# Side-chain swaps in a minibinder against a sigma-70 factor

The surface covered by the binder lay mostly on the helices of the target's C-terminal half and extended to an earlier helix and the loop after it. It mixed arginines and lysines with valines, prolines and polar side chains. The target was the DNA-directed RNA polymerase sigma-70 factor of Fulvitalea axinellae, and the binder was a 76-residue miniprotein. All structures and binding effects described here came from computation, not experiment.

Target sequence: MLRFHAPIVIRMMTKEKRLEKQLIALSGKLLRYIRRFIHGPDAEDVLQEVYMKLWGSKNTLSKIENLDAYSFRMARNICLNQIRRTNFVREHGPDIPFQAKDTENTVYFNETERIIADVFAMLPPQQAEVMHLKSFDGLENKEIAEVTGLNTEHIRVVVSRARKKIREELEKIHSHEVI

Starting binder: MRYKYEVKQDPEDPNYGEVTITDKETGKTWTYPYDKADYDVSNWEDFKEWVVDEALARAMVENGVDPDDAEDIEEA

Predicted complex (target, then binder):
């Protein structure tokens, strides 16, 4: 029996298995983010396209410093391209803007998470996107800048404006319920 | 309100235009072009709200505004 097997077996998990595990861990976050752009079953098609592209690039992904930011940027670019195509087709149908409201039957873990998601739905699209990436996906401002193409100073301004708007929307909810 | 905005559509193509942000305290202005096709919206009032929000954030960065000073905007 070769003595290097136990430590090497741990290290011998293939790049493919590690990537698959990482992609599974991201899938819920990515799909939730994609659904803010794309309604219905098309959102799952976007997620599949992201996975196909990431898997097709697996030999270069080990060199990527931040897989999460890279994955969200790819998803964002695919969503924006599909929105442009959908806007061409939609000139004859109901317009559905960047969804400030989550119209999918998303399951939240608790009432606080649901309330936060509802309030984020009231934000202007740029504010909503930045705060979603920050609060639900746990990205730092530098990572959000990489995903969105904005600089970090711009992200700070958007966060500040979003926090003010969130406070205002929470006050409206409480005023309606208590007064 | 410290800031005001003006939106001017291109008279030749309603998908294009400009947003101008004015700082009422200094008189400084910033003008940004837009393409309505970049937004998933057909309602003009919703579009104005969104493009103005983006323009204001850009103008505040260029103005060197403290991010903790959340400013609101009004139509000119």
């Amino acid at each position: 029996m070769l003595r290097f097997h136990a430590p090497i077996v741990i290290r011998m998990m293939t790049k493919e298995k590690r990537l698959e595990k990482q992609l599974i861990a991201l899938s819920g976050k990515l799909l939730r983010y994609i659904r803010r752009f794309i309604h219905g079953p098309d959102a799952e098609d976007v997620l599949q396209e992201v996975y196909m592209k990431l898997w097709g690039s697996k030999n270069t992904l080990s060199k990527i410093e931040n897989l999460d930011a890279y994955s969200f940027r790819m998803a964002r670019n695919i969503c924006l391209n599909q929105i442009r195509r959908t806007n061409f087709v939609r000139e004859h149908g109901p317009d559905i803007p960047f969804q400030a409201k989550d119209t999918e039957n998303t399951v939240y873990f608790n009432e606080t998470e649901r309330i936060i998601a509802d309030v984020f739905a009231m934000l202007p699209p740029q504010q909503a996107e930045v705060m979603h990436l920050k609060s639900f996906d746990g990205l730092e401002n530098k990572e959000i800048a990489e995903v969105t193409g904005l600089n970090t100073e711009h992200i700070r301004v958007v966060v500040s404006r979003a926090r003010k708007k969130i406070r205002e929307e929470l006050e409206k909810i409480h005023s309606h319920e208590v007064i | 309100m410290r800031y005001k905005y003006e939106v001017k559509q291109d008279p030749e193509d309603p998908n294009y235009g400009e947003v101008t942000i004015t700082d009422k305290e200094t008189g400084k202005t910033w003008t940004y072009p837009y393409d309505k096709a970049d937004y998933d919206v057909s309602n003009w009032e919703d579009f104005k709200e969104w493009v103005v929000d983006e323009a204001l954030a850009r103008a505040m960065v260029e103005n060197g505004v403290d991010p903790d000073d959340a400013e609101d905007i009004e139509e000119a």

At the start, the binder's first helix lay against target residues P124 to Q127, H154, V157 and R161. The following loop ran past target R156, S160 and K164, while an earlier loop reached R84 and R90. Each variant was built from, and compared with, the baseline, meaning the best design up to that point. Every swap was made in the binder.

## 1. N43->E and W50->E

With N43->E in a loop and W50->E in the first helix, the variant was expected to be a stronger binder, and it became the baseline. Position 43 had no lasting contact with the target before or after. W50 had rested against target P97 and P125, whereas E50 lay against Q126.

The whole binder shifted. Its D46 reached target P125, and its E49 met P124 and formed a salt bridge with R161. Meanwhile, binder D38 lost its salt bridge with R84, and D53 lost its packing against P124 and Q127. Extra negative charge may have suited this basic surface, but neither swap could be credited alone.

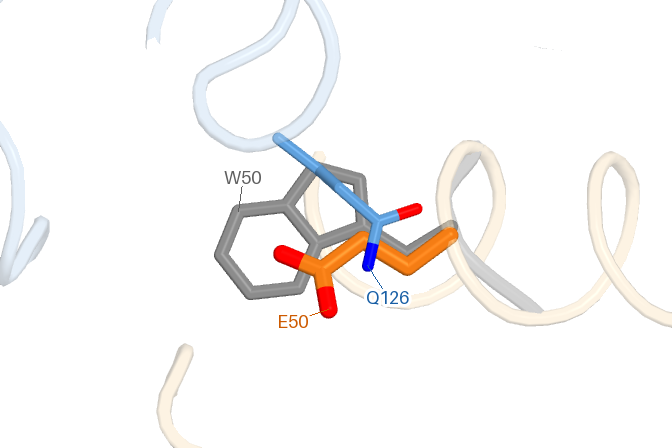
W50->E beside target Q126, with the old binder laid onto the new pose, the old side chain in gray, the new one in orange and the target in blue. Dashes in these pictures mark polar contacts in a single prediction; the description keeps to bonds found in a majority of the models.

## 2. V61->I

The swap V61->I, in the first helix, was expected to give a much weaker binder, so the baseline stayed. Both valine and isoleucine touched target E153. The extra carbon might have crowded this spot, but the unchanged contact did not explain so large a loss.

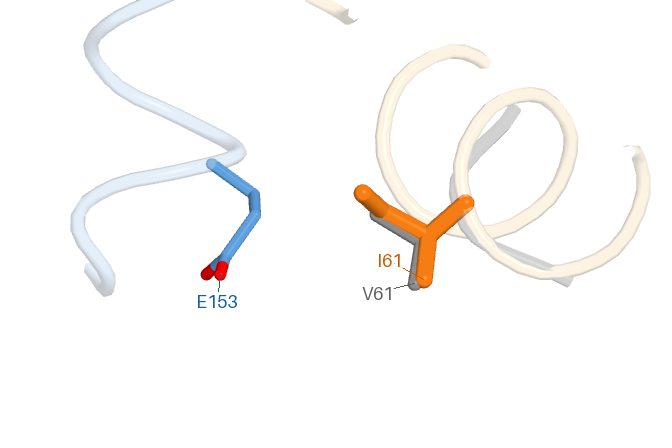
V61->I next to target E153.

## 3. D46->N

A stronger binder was expected from D46->N, in the first helix, and the swap was carried forward. Aspartate had touched target P125; asparagine kept that contact and also reached I96. The two side chains are nearly the same size, so the gain plausibly came from removing a charge beside nonpolar residues, which cannot replace the water that a carboxylate gives up.

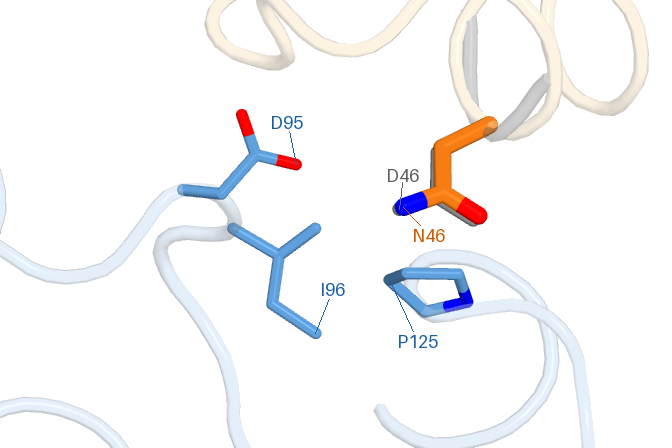
D46->N with target D95, I96 and P125.

## 4. D68->S

The loop swap D68->S was expected to make a far weaker binder and was dropped. D68 had formed a salt bridge with target R156 and a backbone hydrogen bond to S160. The variant could not be placed reliably on the target, so its contacts were unknown. Serine is short and neutral, which made loss of the charge pair a likely cause.

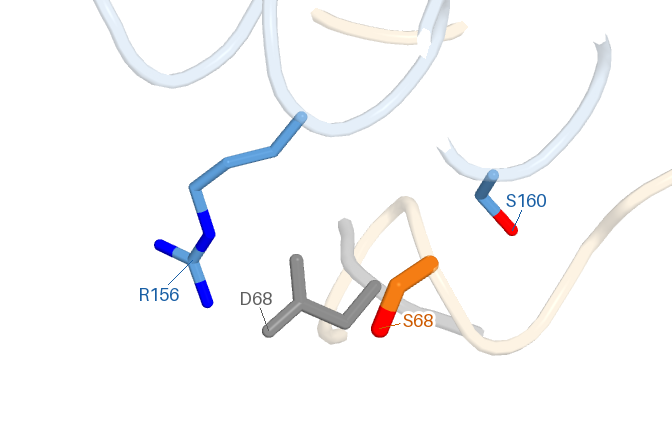
D68->S near target R156 and S160, with the variant laid onto the earlier design's pose.

## 5. E49->Y and M60->L

Together, the first-helix swaps E49->Y and M60->L were expected to yield a much weaker binder, and neither was kept. E49 had lain against target P124 and paired with R161, while M60 had only grazed V157. No dependable binding position emerged for the variant. Tyrosine could not have kept the salt bridge, though the leucine may also have contributed.

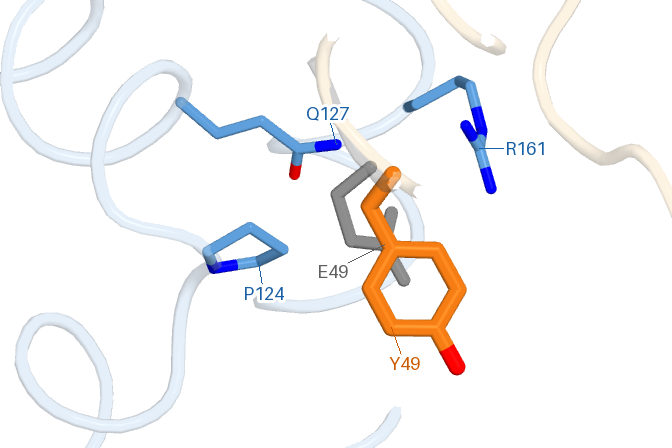
E49->Y near target P124, Q127 and R161, with the variant laid onto the earlier design's pose.

## 6. D68->Y

With D68->Y in the loop, the design was expected to be a far weaker binder, and the baseline was retained. Its placement on the target was uncertain. A small replacement and a large one had now fared alike, suggesting that the missing charge opposite target R156 mattered more than size.

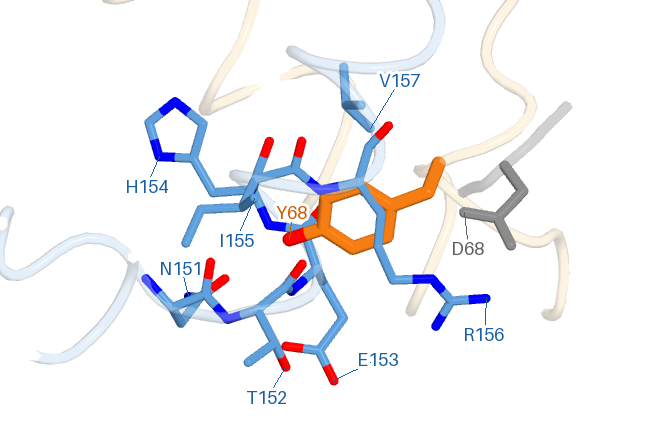
D68->Y beside target N151 to V157, with the variant laid onto the earlier design's pose.

## 7. D53->F

The variant carrying D53->F, in the first helix, was expected to be a much weaker binder and was set aside. D53 had hydrogen-bonded to target Q127, touched V158 and formed a salt bridge with R161. Phenylalanine can supply neither polar interaction, and its ring needs more room. Either problem might explain why the model found no convincing arrangement for the complex.

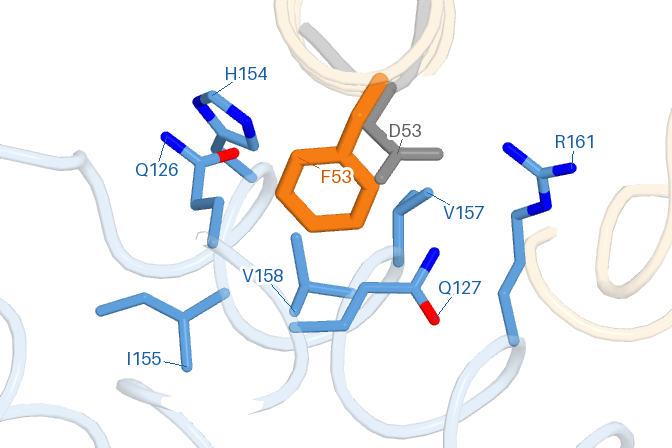
D53->F among target Q127, H154, V158 and R161, with the variant laid onto the earlier design's pose.

## 8. P67->N

The loop swap P67->N was expected to produce a weaker binder, so proline stayed. P67 had nestled against target E153 and R156, whereas asparagine made a hydrogen bond to the R156 backbone. Binder E71 gained packing and a hydrogen bond at target S160, but binder A70 lost touch with V157. The new bonds apparently did not repay the lost packing or the backbone rigidity that proline provides.

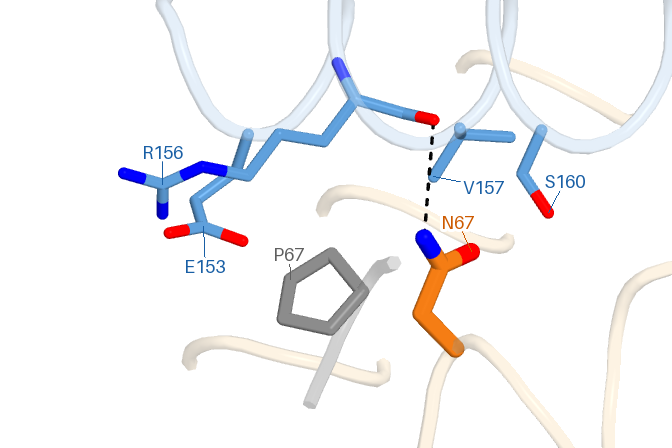
P67->N with target E153, R156, V157 and S160.

## 9. P67->D and I73->Q

A far weaker binder was expected when P67->D in the loop was combined with I73->Q in the last strand, and both were discarded. P67 had sat against target E153 and R156, and I73 had just brushed R161. The variant's position on the target was unresolved. Removing proline may have loosened the loop, and aspartate may have been repelled by E153, but the glutamine's share could not be separated.

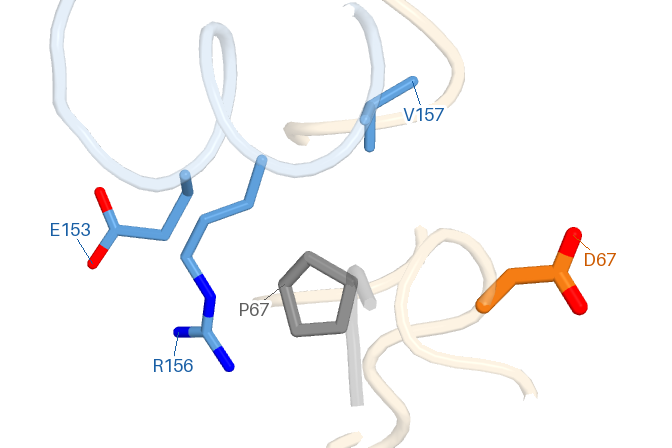
P67->D near target E153, R156 and V157, with the variant laid onto the earlier design's pose.

## 10. E49->L and D53->S

The first-helix pair E49->L and D53->S was expected to give a much weaker binder, leaving the baseline unchanged. The two acids, one helical turn apart, had both formed salt bridges with target R161. Neither replacement carried a charge, and the complex could not be modelled with confidence. This fitted a need for negative charge opposite R161, without showing which swap cost more.

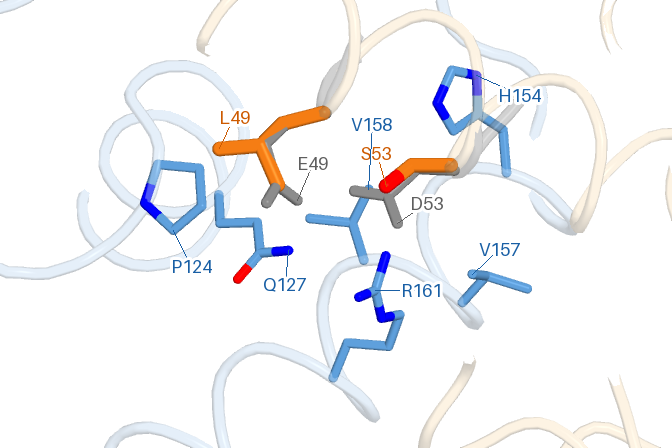
D53->S and E49->L near target P124, Q127, V158 and R161, with the variant laid onto the earlier design's pose.

## 11. P67->Y

With the loop swap P67->Y, the variant was expected to be a far weaker binder and was not kept. Tyrosine lay against target R156, V157 and S160 and hydrogen-bonded to the R156 backbone, but it gave up proline's contact with E153. Binder A70 lost its contact with target V157, and binder E43 lost one that it had by then made with D95.

Every variant lacking P67 had fared worse. The loop shape set by proline therefore seemed more valuable than extra contacts at this position.

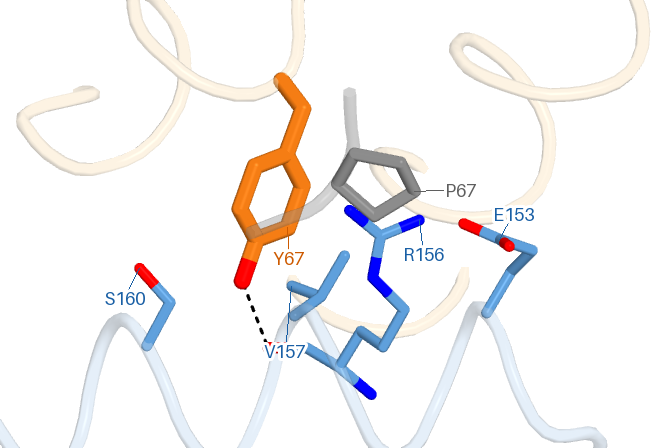
P67->Y with target E153, R156, V157 and S160.

## 12. D72->Q

The loop swap D72->Q was expected to make a stronger binder, and this variant became the baseline. Although D72 had paired with target K164 in the starting design, it now sat near the like-charged E168. Glutamine made no persistent contact with the target, while neighbouring binder I73 settled against R161. Relief of repulsion was the likely benefit, showing how a residue can help without adding a contact of its own.

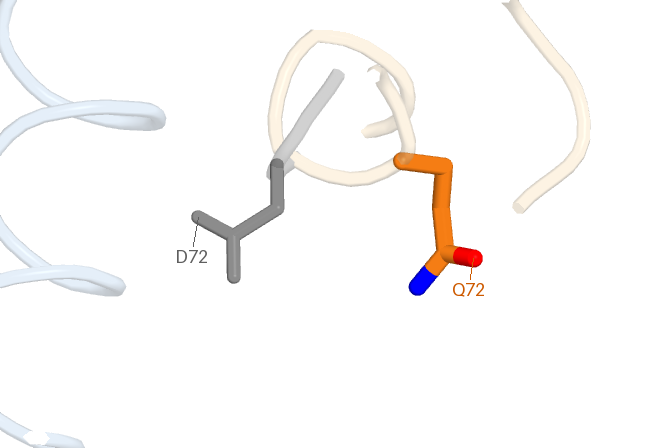
D72->Q, with the old binder laid onto the new pose and no target residue close enough to draw.

## 13. K24->T and V51->I

Combining K24->T in a loop with V51->I in the first helix was expected to give a much weaker binder, so both were dropped. Neither original residue had been in regular contact with the target, yet the variant had no trustworthy placement. The contacts offered no explanation, although a disturbance of the binder's own fold was possible.

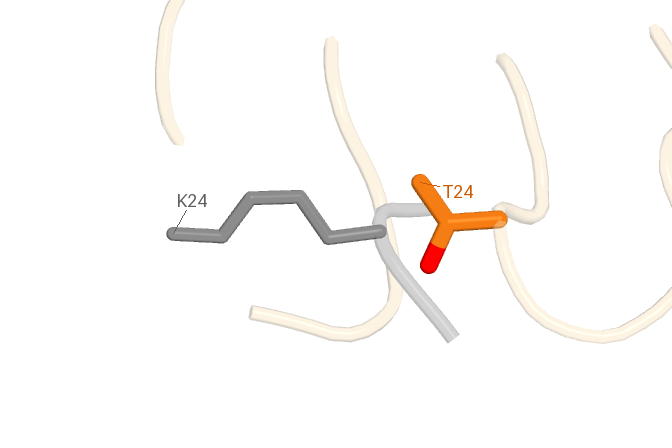
K24->T, with no target residue close enough to draw.

## 14. E71->P

A far weaker binder was expected from the loop swap E71->P, and glutamate was retained. E71 had made backbone hydrogen bonds with target S160 and K164, rested against K164 and formed a salt bridge with R167. Proline merely touched S160, while binder S42 gained a backbone hydrogen bond to target D95. Proline lacks both a charge and a backbone NH, and it restricts the chain, all of which probably undermined this polar network.

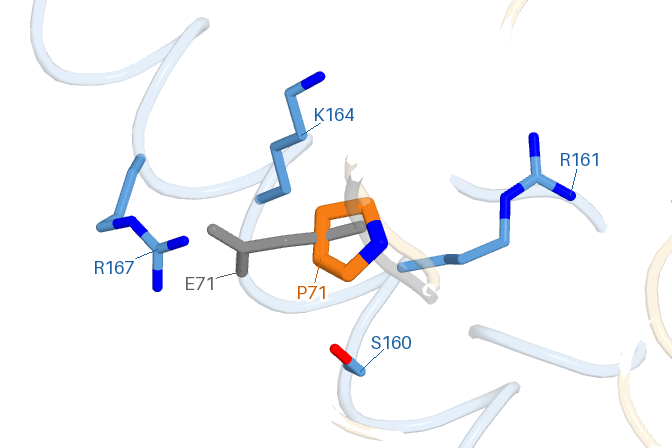
E71->P with target S160, R161, K164 and R167.

## 15. E54->D

The variant with E54->D, in the first helix, was expected to be a much weaker binder and was discarded. E54 had leaned against target H154, and the variant could not be positioned with any certainty. Since the charge was preserved, aspartate's shorter reach or its lower preference for helices may have been responsible.

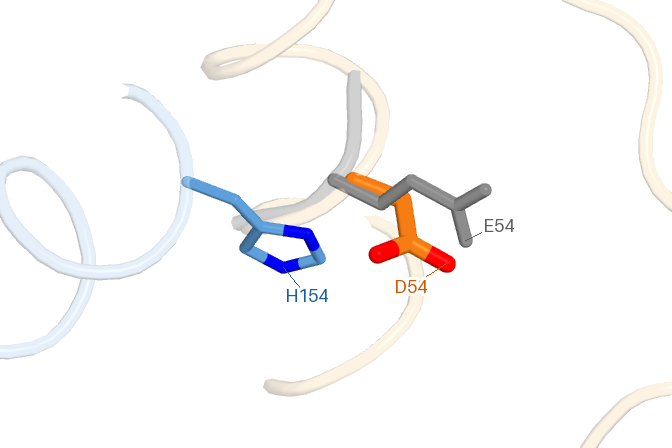
E54->D near target H154, with the variant laid onto the earlier design's pose.

## 16. N63->D

On its own, N63->D in the first helix was expected to yield a far weaker binder, and the baseline stood. N63 had made no consistent contact with the target, and the model gave no clear placement for the variant. No lost contact at this position accounted for the result.

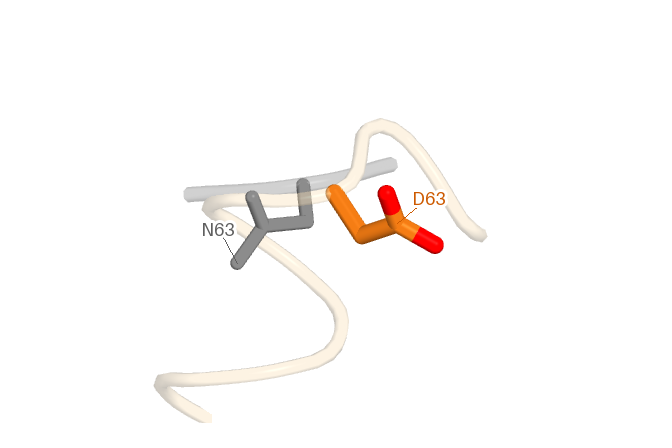
N63->D, with the variant laid onto the earlier design's pose and no target residue close enough to draw.

## 17. Y16->K and N63->D

With Y16->K in the second strand and N63->D in the first helix, the design was expected to bind about as well as the baseline, which was kept. Neither position engaged the target before or after, though binder E71 lost its backbone hydrogen bond to target S160. The lysine appeared to offset the penalty of N63->D alone, perhaps by restoring the net charge. The contacts did not explain this, and the contrast might also have reflected unstable predictions.

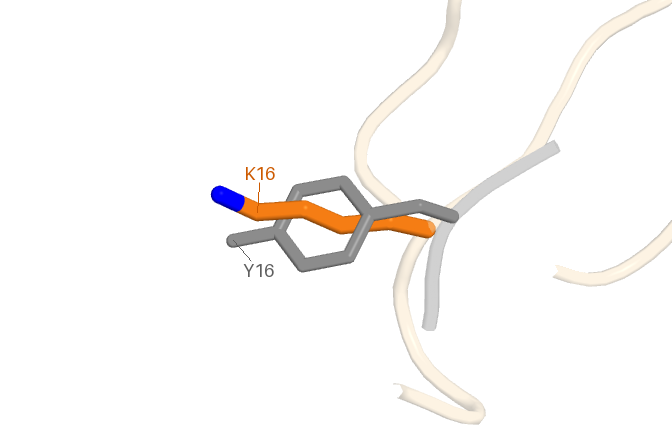
Y16->K, with no target residue close enough to draw.

## What the predictions favored on this target

The best design was variant 12, which carried N43->E, D46->N, W50->E and D72->Q. It was expected to be a far stronger binder than the starting design, and its interface was modelled with confidence.

Final binder: MRYKYEVKQDPEDPNYGEVTITDKETGKTWTYPYDKADYDVSEWENFKEEVVDEALARAMVENGVDPDDAEQIEEA

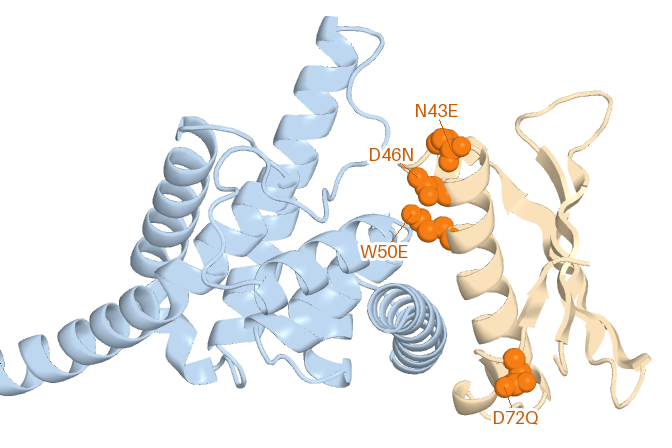
The whole final complex, with the target in pale blue, the binder in pale orange and the side chains that differ from the start as orange spheres.

The predictions favored acids opposite the target's basic residues. Binder E49 and D53 shared target R161, with E49 also reaching K165 and D53 hydrogen-bonding to Q127. Binder E71 paired with R167 and used its backbone to engage S160 and K164. Aspartate was also preferred at binder position 68, although its salt bridge with R156 was not among the final contacts. Negative charge did not help everywhere: neutral amides did better at position 46, beside target P125, and at position 72, where aspartate had approached E168.

Shape mattered as well. The predictions preferred valine at binder position 61 against target E153, the longer glutamate at 54 against H154, and proline at 67 against R156. Binder L56, A57, M60 and A70 formed a nonpolar cover over target V157, while D40 paired with R84, though none of these was tested alone.

The changes to avoid, by these predictions, were removing the acids facing target R156, R161 and R167, placing aromatic rings at binder positions 53, 67 or 68, and either losing the proline at 67 or adding one at 71. Even conservative swaps, and swaps away from the interface, could carry a large predicted cost.